# Substitutions in a nanobody against a DUF493 domain-containing protein

Target, a DUF493 domain-containing protein from unclassified Candidatus Omnitrophota: MSERLPSVPKLQFPIICHYRIIAVNRNEISVDIESVLKKFEVKTKLQDGNKSNKSNYLSFGVDINVKSKEEMCKVNSDLLNVEGVKMVL

Starting nanobody, numbered sequentially along the chain: EVQLVESGGGLVQAGGSLRLFCAASGFTLSTAHTAWLRQAPGKRREWVALIFDDGDTLYADSVKDRFTISRDNAKNTVSLQMNSLKPEDTAIYFCARESYGPLALWGQGTQVTVSS

Computed backbone of the complex, before any changes:
Amino acid sequence: MSERLPSVPKLQFPIICHYRIIAVNRNEISVDIESVLKKFEVKTKLQDGNKSNKSNYLSFGVDINVKSKEEMCKVNSDLLNVEGVKMVL
Amino acid sequence: EVQLVESGGGLVQAGGSLRLFCAASGFTLSTAHTAWLRQAPGKRREWVALIFDDGDTLYADSVKDRFTISRDNAKNTVSLQMNSLKPEDTAIYFCARESYGPLALWGQGTQVTVSS
């Protein structure tokens, strides 16, 4: 069994979390991310940020009203499961 | 043991420069995406710069053209060259490895203070 993850700091829910999503620059990447986001209470539209210097990657921003620690974990895991998503900051 | 250690912080006058270093042990940085983030007092942590495993780079608008991220594969380090520093760049700077799984790996941070 792998070691347990570091404990998450105690948070007062609900809380608006500010997400930065880094993904491969491919067709339909924003559509696929938005499909995942439909499951959550999004407070801002998915915002296009920056394209990487060689144009291989895109940055997106979104604010989500997260209702529990379990939902916080699910947001991260669901976004990372999108093909092409590399980081959720 | 897998670790990231930041160094190179300090006190500098506005308009000056600093170079930060992120040294990795227990893994190879060239196989990972590495980010610099920063947190100013009373503010939430914000993303600064990324270098990808393929060498591509990405910057926040607030630092673009002033900061340059680079990787030295022989030394297994990522660095952040910070030019034209402003008081608003004052923060603790962290390097982080991207998450291929559910974890991000973070260093302890290095303080940068820019005086006017």
């Amino acid at each position: 069994m792998s070691e347990r993850l570091p404990s998450v700091p105690k948070l007062q829910f609900p809380i608006i979390c500010h997400y930065r999503i880094i993904a491969v620059n491919r067709n339909e990447i924003s559509v696929d991310i938005e499909s995942v986001l439909k499951k959550f209470e999004v407070k801002t539209k998915l915002q296009d940020g920056n394209k990487s210097n060689k144009s291989n990657y895109l940055s997106f921003g979104v604010d989500i009203n997260v209702k529990s620690k379990e939902e916080m974990c699910k947001v991260n895991s669901d976004l990372l499961n999108v093909e092409g998503v590399k980081m959720v900051l | 043991e897998v670790q990231l250690v930041e160094s190179g912080g300090g006190l500098v006058q506005a308009g000056g420069s600093l170079r930060l270093f992120c040294a990795a042990s227990g893994f190879t940085l060239s196989t990972a995406h590495t980010a610099w983030l920063r947190q100013a007092p009373g503010k939430r942590r914000e993303w600064v710069a990324l270098i990808f495993d393929d060498g591509d780079t990405l910057y926040a608008d607030s630092v673009k053209d002033r900061f340059t991220i680079s990787r030295d594969n022989a030394k297994n380090t990522v660095s952040l060259q910070m030019n034209s520093l402003k008081p608003e760049d004052t923060a603790i700077y962290f390097c982080a490895r991207e998450s291929y799984g559910p974890l991000a790996l973070w260093g302890q941070g290095t303080q940068v203070t820019v005086s006017s």

All structures and binding effects here are model predictions, and experiments might show otherwise.

## p.Asp56Gly

The p.Asp56Gly mutant showed reduced predicted binding. In the binder's CDR2, Asp56 had hydrogen-bonded to target Ser52 and the backbone of Asn53, Lys54 and Asn56, while resting against Tyr57. Glycine only grazed this target loop, which suggested that the carboxylate anchored it. The starting design remained the incumbent, or best design so far.

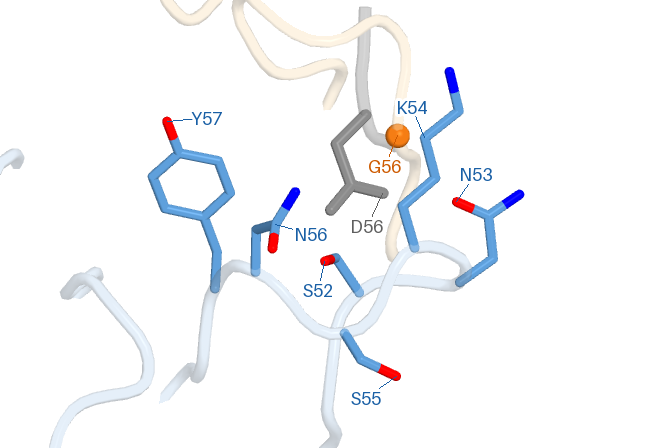
Binder p.Asp56Gly beside target Ser52 to Tyr57, with the old side chain gray, the new one orange and target residues blue. Throughout, dashed lines are the polar contacts of just the one model drawn; the text counts only contacts that most of the models share.

## p.Leu50Arg + p.Asp54Ile + p.Asp56Leu

With p.Leu50Arg + p.Asp54Ile + p.Asp56Leu in CDR2, the predicted verdict was severe impairment. The mutant could not be placed reliably on the target. Binder Leu50 had contacted target Ile22 and Met87, and Asp54 had hydrogen-bonded to target Asn56 and Tyr57. Putting charge on a hydrophobic patch while removing both carboxylates probably mismatched both surfaces.

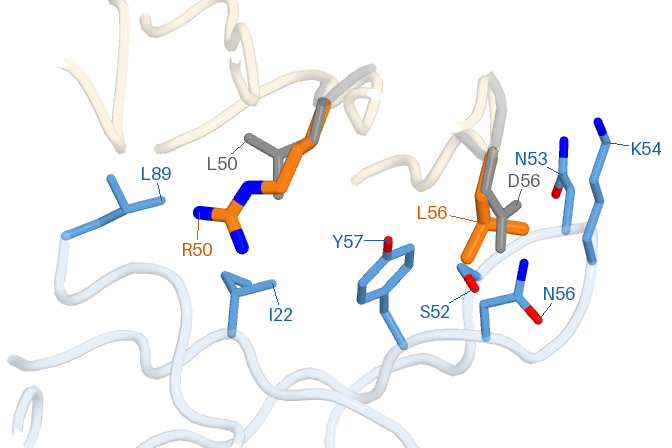
Binder p.Leu50Arg + p.Asp56Leu, overlaid on the incumbent's pose near target Ile22, Ser52 and Tyr57.

## p.Asp53Thr + p.Glu98Val + p.Tyr100Gly

The p.Asp53Thr + p.Glu98Val + p.Tyr100Gly mutant was predicted to bind more strongly and became the incumbent. In CDR2, Thr53 gave up a marginal contact with target Tyr57. In CDR3, Val98 touched target Met87 as glutamate had, and Gly100 brushed target Leu80 and Lys86 to Val88, where tyrosine had made no stable contact.

The pose shifted, bringing binder Phe52 against target Met87 and binder Leu58 against target Ile22. Closer hydrophobic packing may explain the gain, but no substitution could be credited alone.

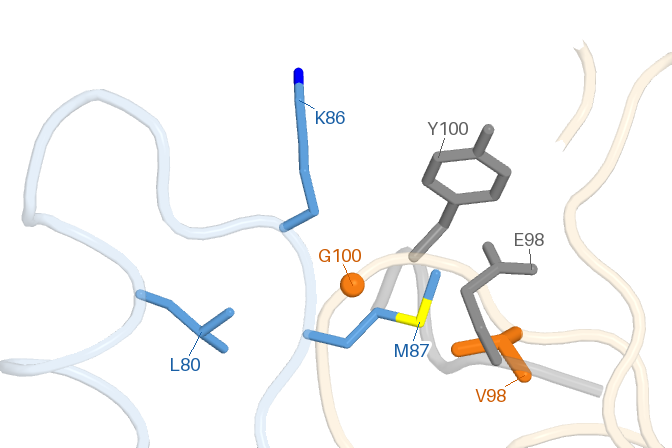
Binder p.Glu98Val + p.Tyr100Gly with target Leu80, Lys86 and Met87.

## p.Asp54Tyr

Applied to the new incumbent, p.Asp54Tyr yielded a much looser predicted binder. The CDR2 aspartate's hydrogen bonds to target Asn56 and Tyr57 gave way to glancing contacts with Lys54 and Tyr57. Binder Asp56 also lost its bond to the target Asn56 backbone. A bulky ring apparently could not replace a short hydrogen-bond acceptor here.

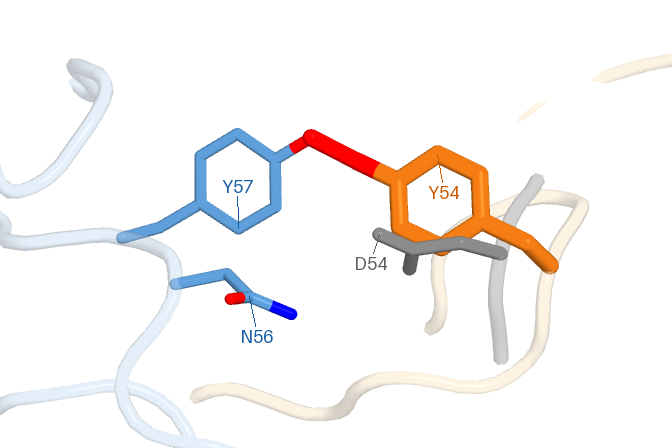
Binder p.Asp54Tyr with target Asn56 and Tyr57.

## p.Asp56Gly + p.Thr57Gly + p.Tyr59Glu

The p.Asp56Gly + p.Thr57Gly + p.Tyr59Glu mutant showed sharply reduced predicted binding. Its placement was uncertain. In CDR2, Thr57 and Tyr59 had used their backbones to bond to target Asn53 and Asn50, respectively. Besides removing the Asp56 anchor, the glycines may have made this segment too flexible to hold those bonds.

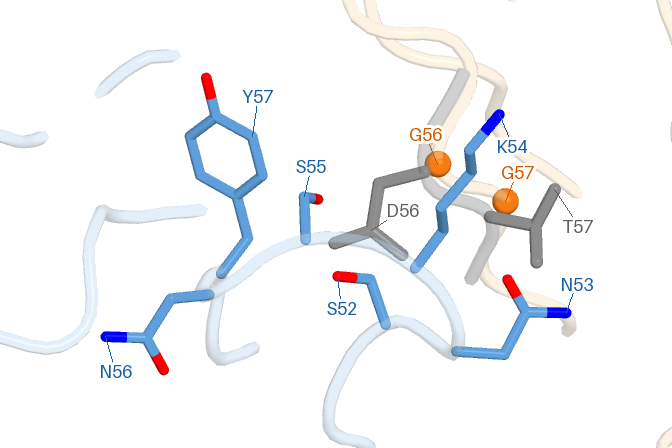
Binder p.Asp56Gly + p.Thr57Gly beside target Ser52 to Tyr57.

## p.Asp56Asn + p.Leu58Ser + p.Gly100Trp

When p.Asp56Asn + p.Leu58Ser + p.Gly100Trp was introduced, predicted binding was greatly impaired. No dependable binding mode emerged. Asparagine removed the anchor's charge, serine shortened a CDR2 side chain that had met target Ile22, Asn50 and Ser52, and tryptophan added CDR3 bulk near target Met87. Any of these could have contributed.

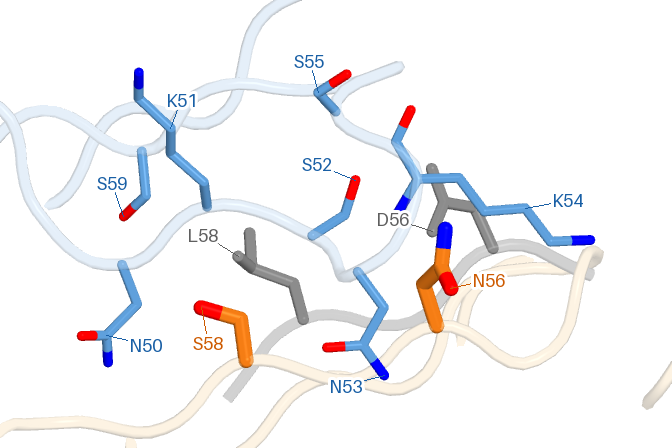
Binder p.Asp56Asn + p.Leu58Ser with target Asn50 to Ser55 and Ser59.

## p.Phe52Tyr

The p.Phe52Tyr mutant was a far weaker predicted binder than the incumbent. This CDR2 ring still lay against target Ile22, Tyr57 and Met87, although binder Asp56 lost a hydrogen bond to target Asn56. The contacts hardly explained so large a drop; the added hydroxyl may have suited this hydrophobic site poorly.

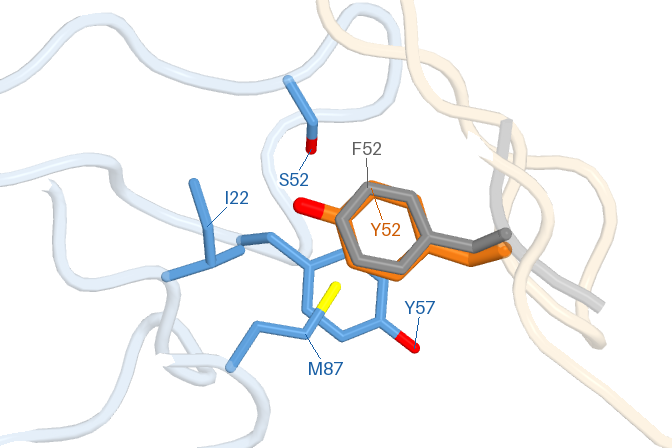
Binder p.Phe52Tyr with target Ile22, Ser52, Tyr57 and Met87.

## p.Leu50Asp + p.Leu58Arg + p.Tyr59Arg

The CDR2 combination p.Leu50Asp + p.Leu58Arg + p.Tyr59Arg yielded a much looser binder in prediction. Its position on the target was unresolved. Both leucines had covered target Ile22, and Tyr59 had made a backbone bond to target Asn50. Burying charges against Ile22 would probably be costly, though the substitutions were not separated.

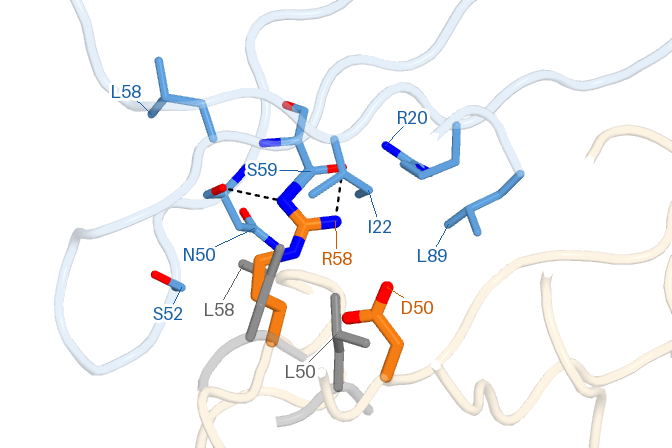
Binder p.Leu50Asp + p.Leu58Arg with target Arg20, Ile22, Asn50 and Leu89.

## p.Gly55Val + p.Asp56Trp + p.Gly100Asn

The p.Gly55Val + p.Asp56Trp + p.Gly100Asn mutant showed greatly reduced modelled binding. It lacked a credible docked structure. Gly55 in CDR2 had skimmed target Lys54, and Gly100 had skimmed the strand carrying target Met87. Larger residues may have crowded these sites, while tryptophan could not reproduce the Asp56 bonds.

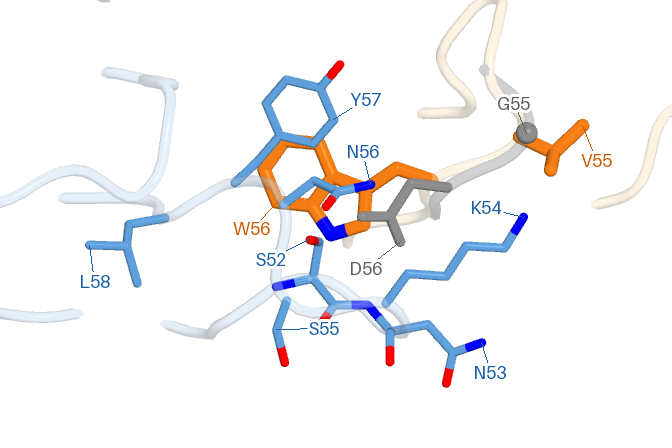
Binder p.Gly55Val + p.Asp56Trp, overlaid on the incumbent's pose beside target Ser52 to Leu58.

## p.Pro102Leu

With p.Pro102Leu, the predicted verdict was improvement, and this mutant became the incumbent. The CDR3 proline had made no lasting contact, whereas leucine nestled against Asn76 and Leu80 on a target helix and Val88 on a strand. Binder Gly101 also gained a backbone-to-backbone hydrogen bond with target Val88. Leucine probably both covered a hydrophobic patch and freed the loop from proline's rigidity.

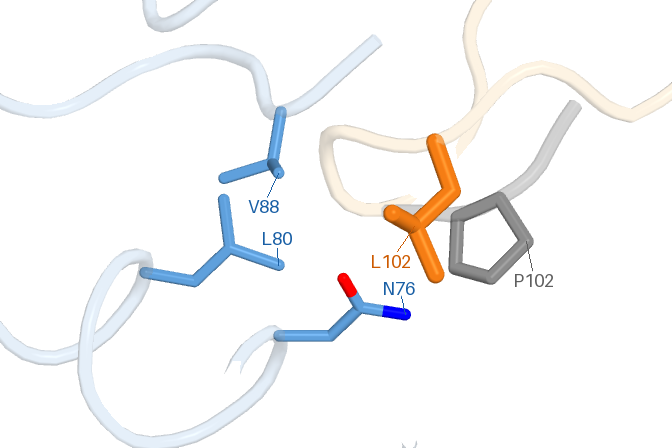
Binder p.Pro102Leu with target Asn76, Leu80 and Val88.

## p.Phe52Tyr

On the Leu102 background, the p.Phe52Tyr mutant was predicted to be far weaker than the incumbent. The ring again kept its partners, target Ile22, Tyr57 and Met87. Binder Asp54 lost packing against target Tyr57 but gained a backbone bond to target Lys54. Since the neighboring changes differed between backgrounds, the hydroxyl itself was the likelier cause.

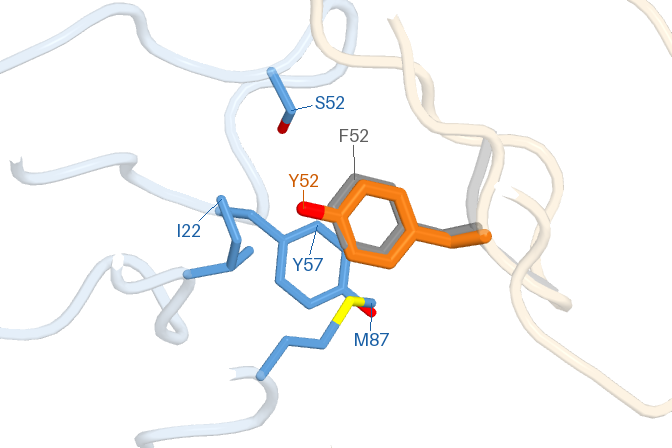
Binder p.Phe52Tyr on the Leu102 background, with target Ile22, Ser52, Tyr57 and Met87.

## p.Gly55Trp + p.Thr57Leu + p.Gly101Trp

Introducing p.Gly55Trp + p.Thr57Leu + p.Gly101Trp yielded a much looser predicted binder. In CDR2, Trp55 remained marginal to target Lys54, and Leu57 kept the backbone bond to target Asn53. In CDR3, Trp101 reached target Asn76, Ser77 and Leu80 but lost the bond to Val88, while binder Leu102 left Asn76 and Leu80. The indole appeared to displace a useful neighbor.

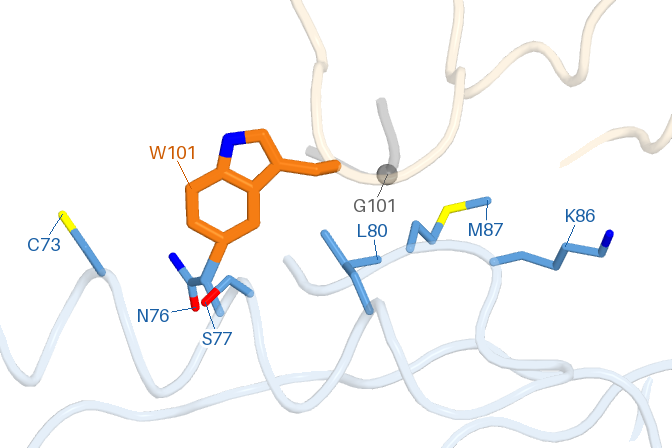
Binder p.Gly101Trp with target Asn76, Ser77, Leu80 and Met87.

## p.Phe52Gly + p.Thr57Tyr + p.Gly101Val

The p.Phe52Gly + p.Thr57Tyr + p.Gly101Val mutant showed much lower predicted binding. Gly52 relinquished target Ile22 and Met87, as did binder Leu50, and Val101 lost the backbone bond to target Val88. The new binder tyrosine added packing and a hydrogen bond with target Asn53, apparently too little to offset those losses.

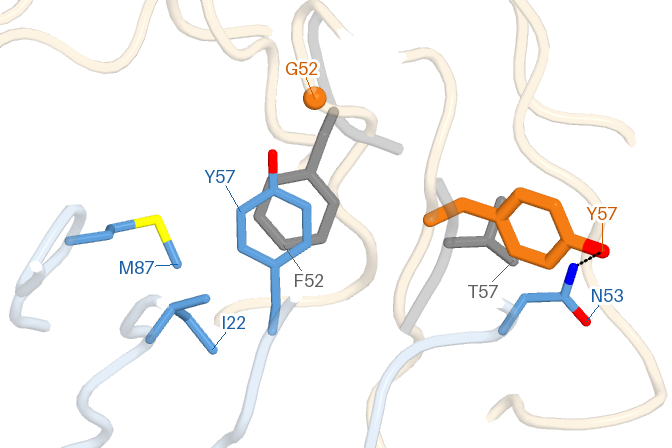
Binder p.Phe52Gly + p.Thr57Tyr with target Ile22, Asn53, Tyr57 and Met87.

## p.Asp56Gln + p.Leu58Asp + p.Gly101Leu

When p.Asp56Gln + p.Leu58Asp + p.Gly101Leu was introduced, severe impairment was predicted. The complex could not be modelled with confidence. Glutamine lengthened and neutralized the loop anchor, aspartate put charge where leucine had met target Ile22, and Leu101 replaced the glycine bonded to target Val88. Their separate effects were unknown.

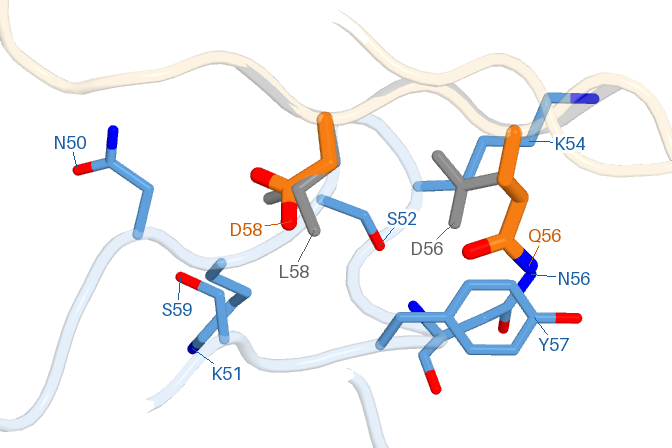
Binder p.Asp56Gln + p.Leu58Asp, overlaid on the incumbent's pose near target Asn50, Ser52, Lys54 and Tyr57.

## p.His33Pro + p.Phe52Met + p.Val98Glu

The p.His33Pro + p.Phe52Met + p.Val98Glu mutant was a stronger predicted binder and became the incumbent. Pro33 in CDR1 and the restored Glu98 both touched target Met87, like their predecessors. Met52 kept target Ile22 and Tyr57 but released Met87. Binder Leu103 now reached target Met87, and binder Leu58 reached target Tyr57. The hydrophobic surface may have repacked more snugly, though no substitution was isolated.

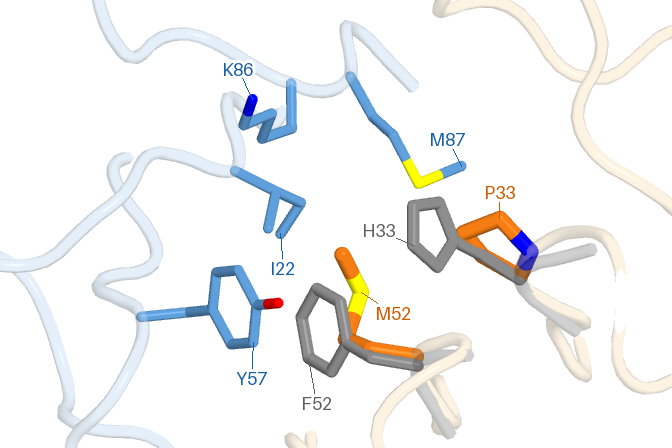
Binder p.His33Pro + p.Phe52Met with target Ile22, Tyr57, Lys86 and Met87.

## p.Asp56Met + p.Leu102Phe + p.Leu103Phe

Applying p.Asp56Met + p.Leu102Phe + p.Leu103Phe yielded a far looser predicted binder. Met56 lay along the target loop without aspartate's hydrogen bonds, and binder Met52 lost target Ile22. In CDR3, Phe102 kept target Asn76 and Leu80 but lost Met1 and Val88, while Phe103 retained target Met87 and Leu89. The rings reached no new partners to compensate.

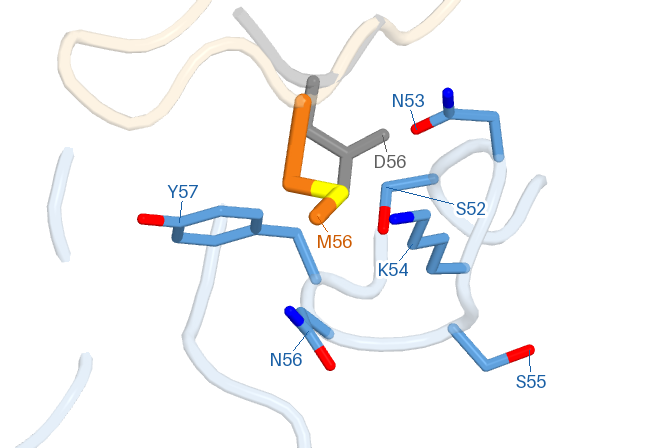
Binder p.Asp56Met beside target Ser52 to Tyr57.

## What the target wants from a binder

The best design carried p.His33Pro + p.Phe52Met + p.Asp53Thr + p.Tyr100Gly + p.Pro102Leu, with position 98 back at glutamate. It had a confidently modelled interface and far better predicted binding than the start.

Final sequence: EVQLVESGGGLVQAGGSLRLFCAASGFTLSTAPTAWLRQAPGKRREWVALIMTDGDTLYADSVKDRFTISRDNAKNTVSLQMNSLKPEDTAIYFCARESGGLLALWGQGTQVTVSS

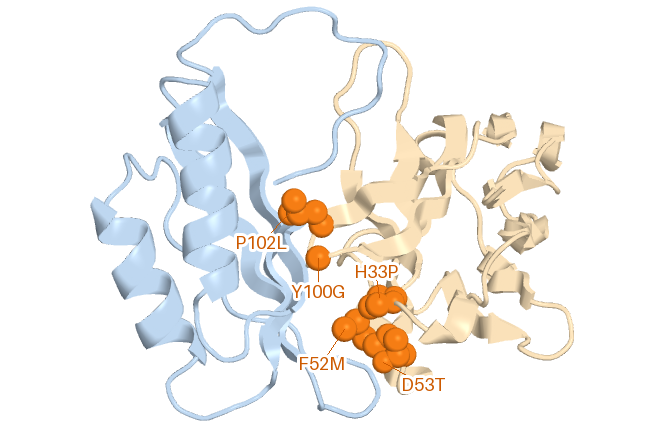
The final complex, with the target pale blue, the binder pale orange and side chains differing from the start as orange spheres.

Against the target's Ser52 to Tyr57 segment, the predictions favored short carboxylates at binder positions 54 and 56, supported by the backbone bond from binder Thr57 to target Asn53. Over target Ile22, Tyr57 and Met87, they favored hydrophobic side chains: binder Leu50, Leu58 and Met52, with phenylalanine also workable at 52.

In CDR3, they favored glycines at 100 and 101, the latter bonded to target Val88, followed by Leu102 against target Asn76, Leu80 and Val88, and Leu103 against target Met87 and Leu89. Framework Arg44, Trp47 and Asp61 also contacted the target but were never varied.

The predictions disfavored replacing either aspartate or placing tyrosine at 52. Charge at 50 or 58 and larger residues at 55, 100 or 101 also fared poorly, although that evidence came only from combined substitutions.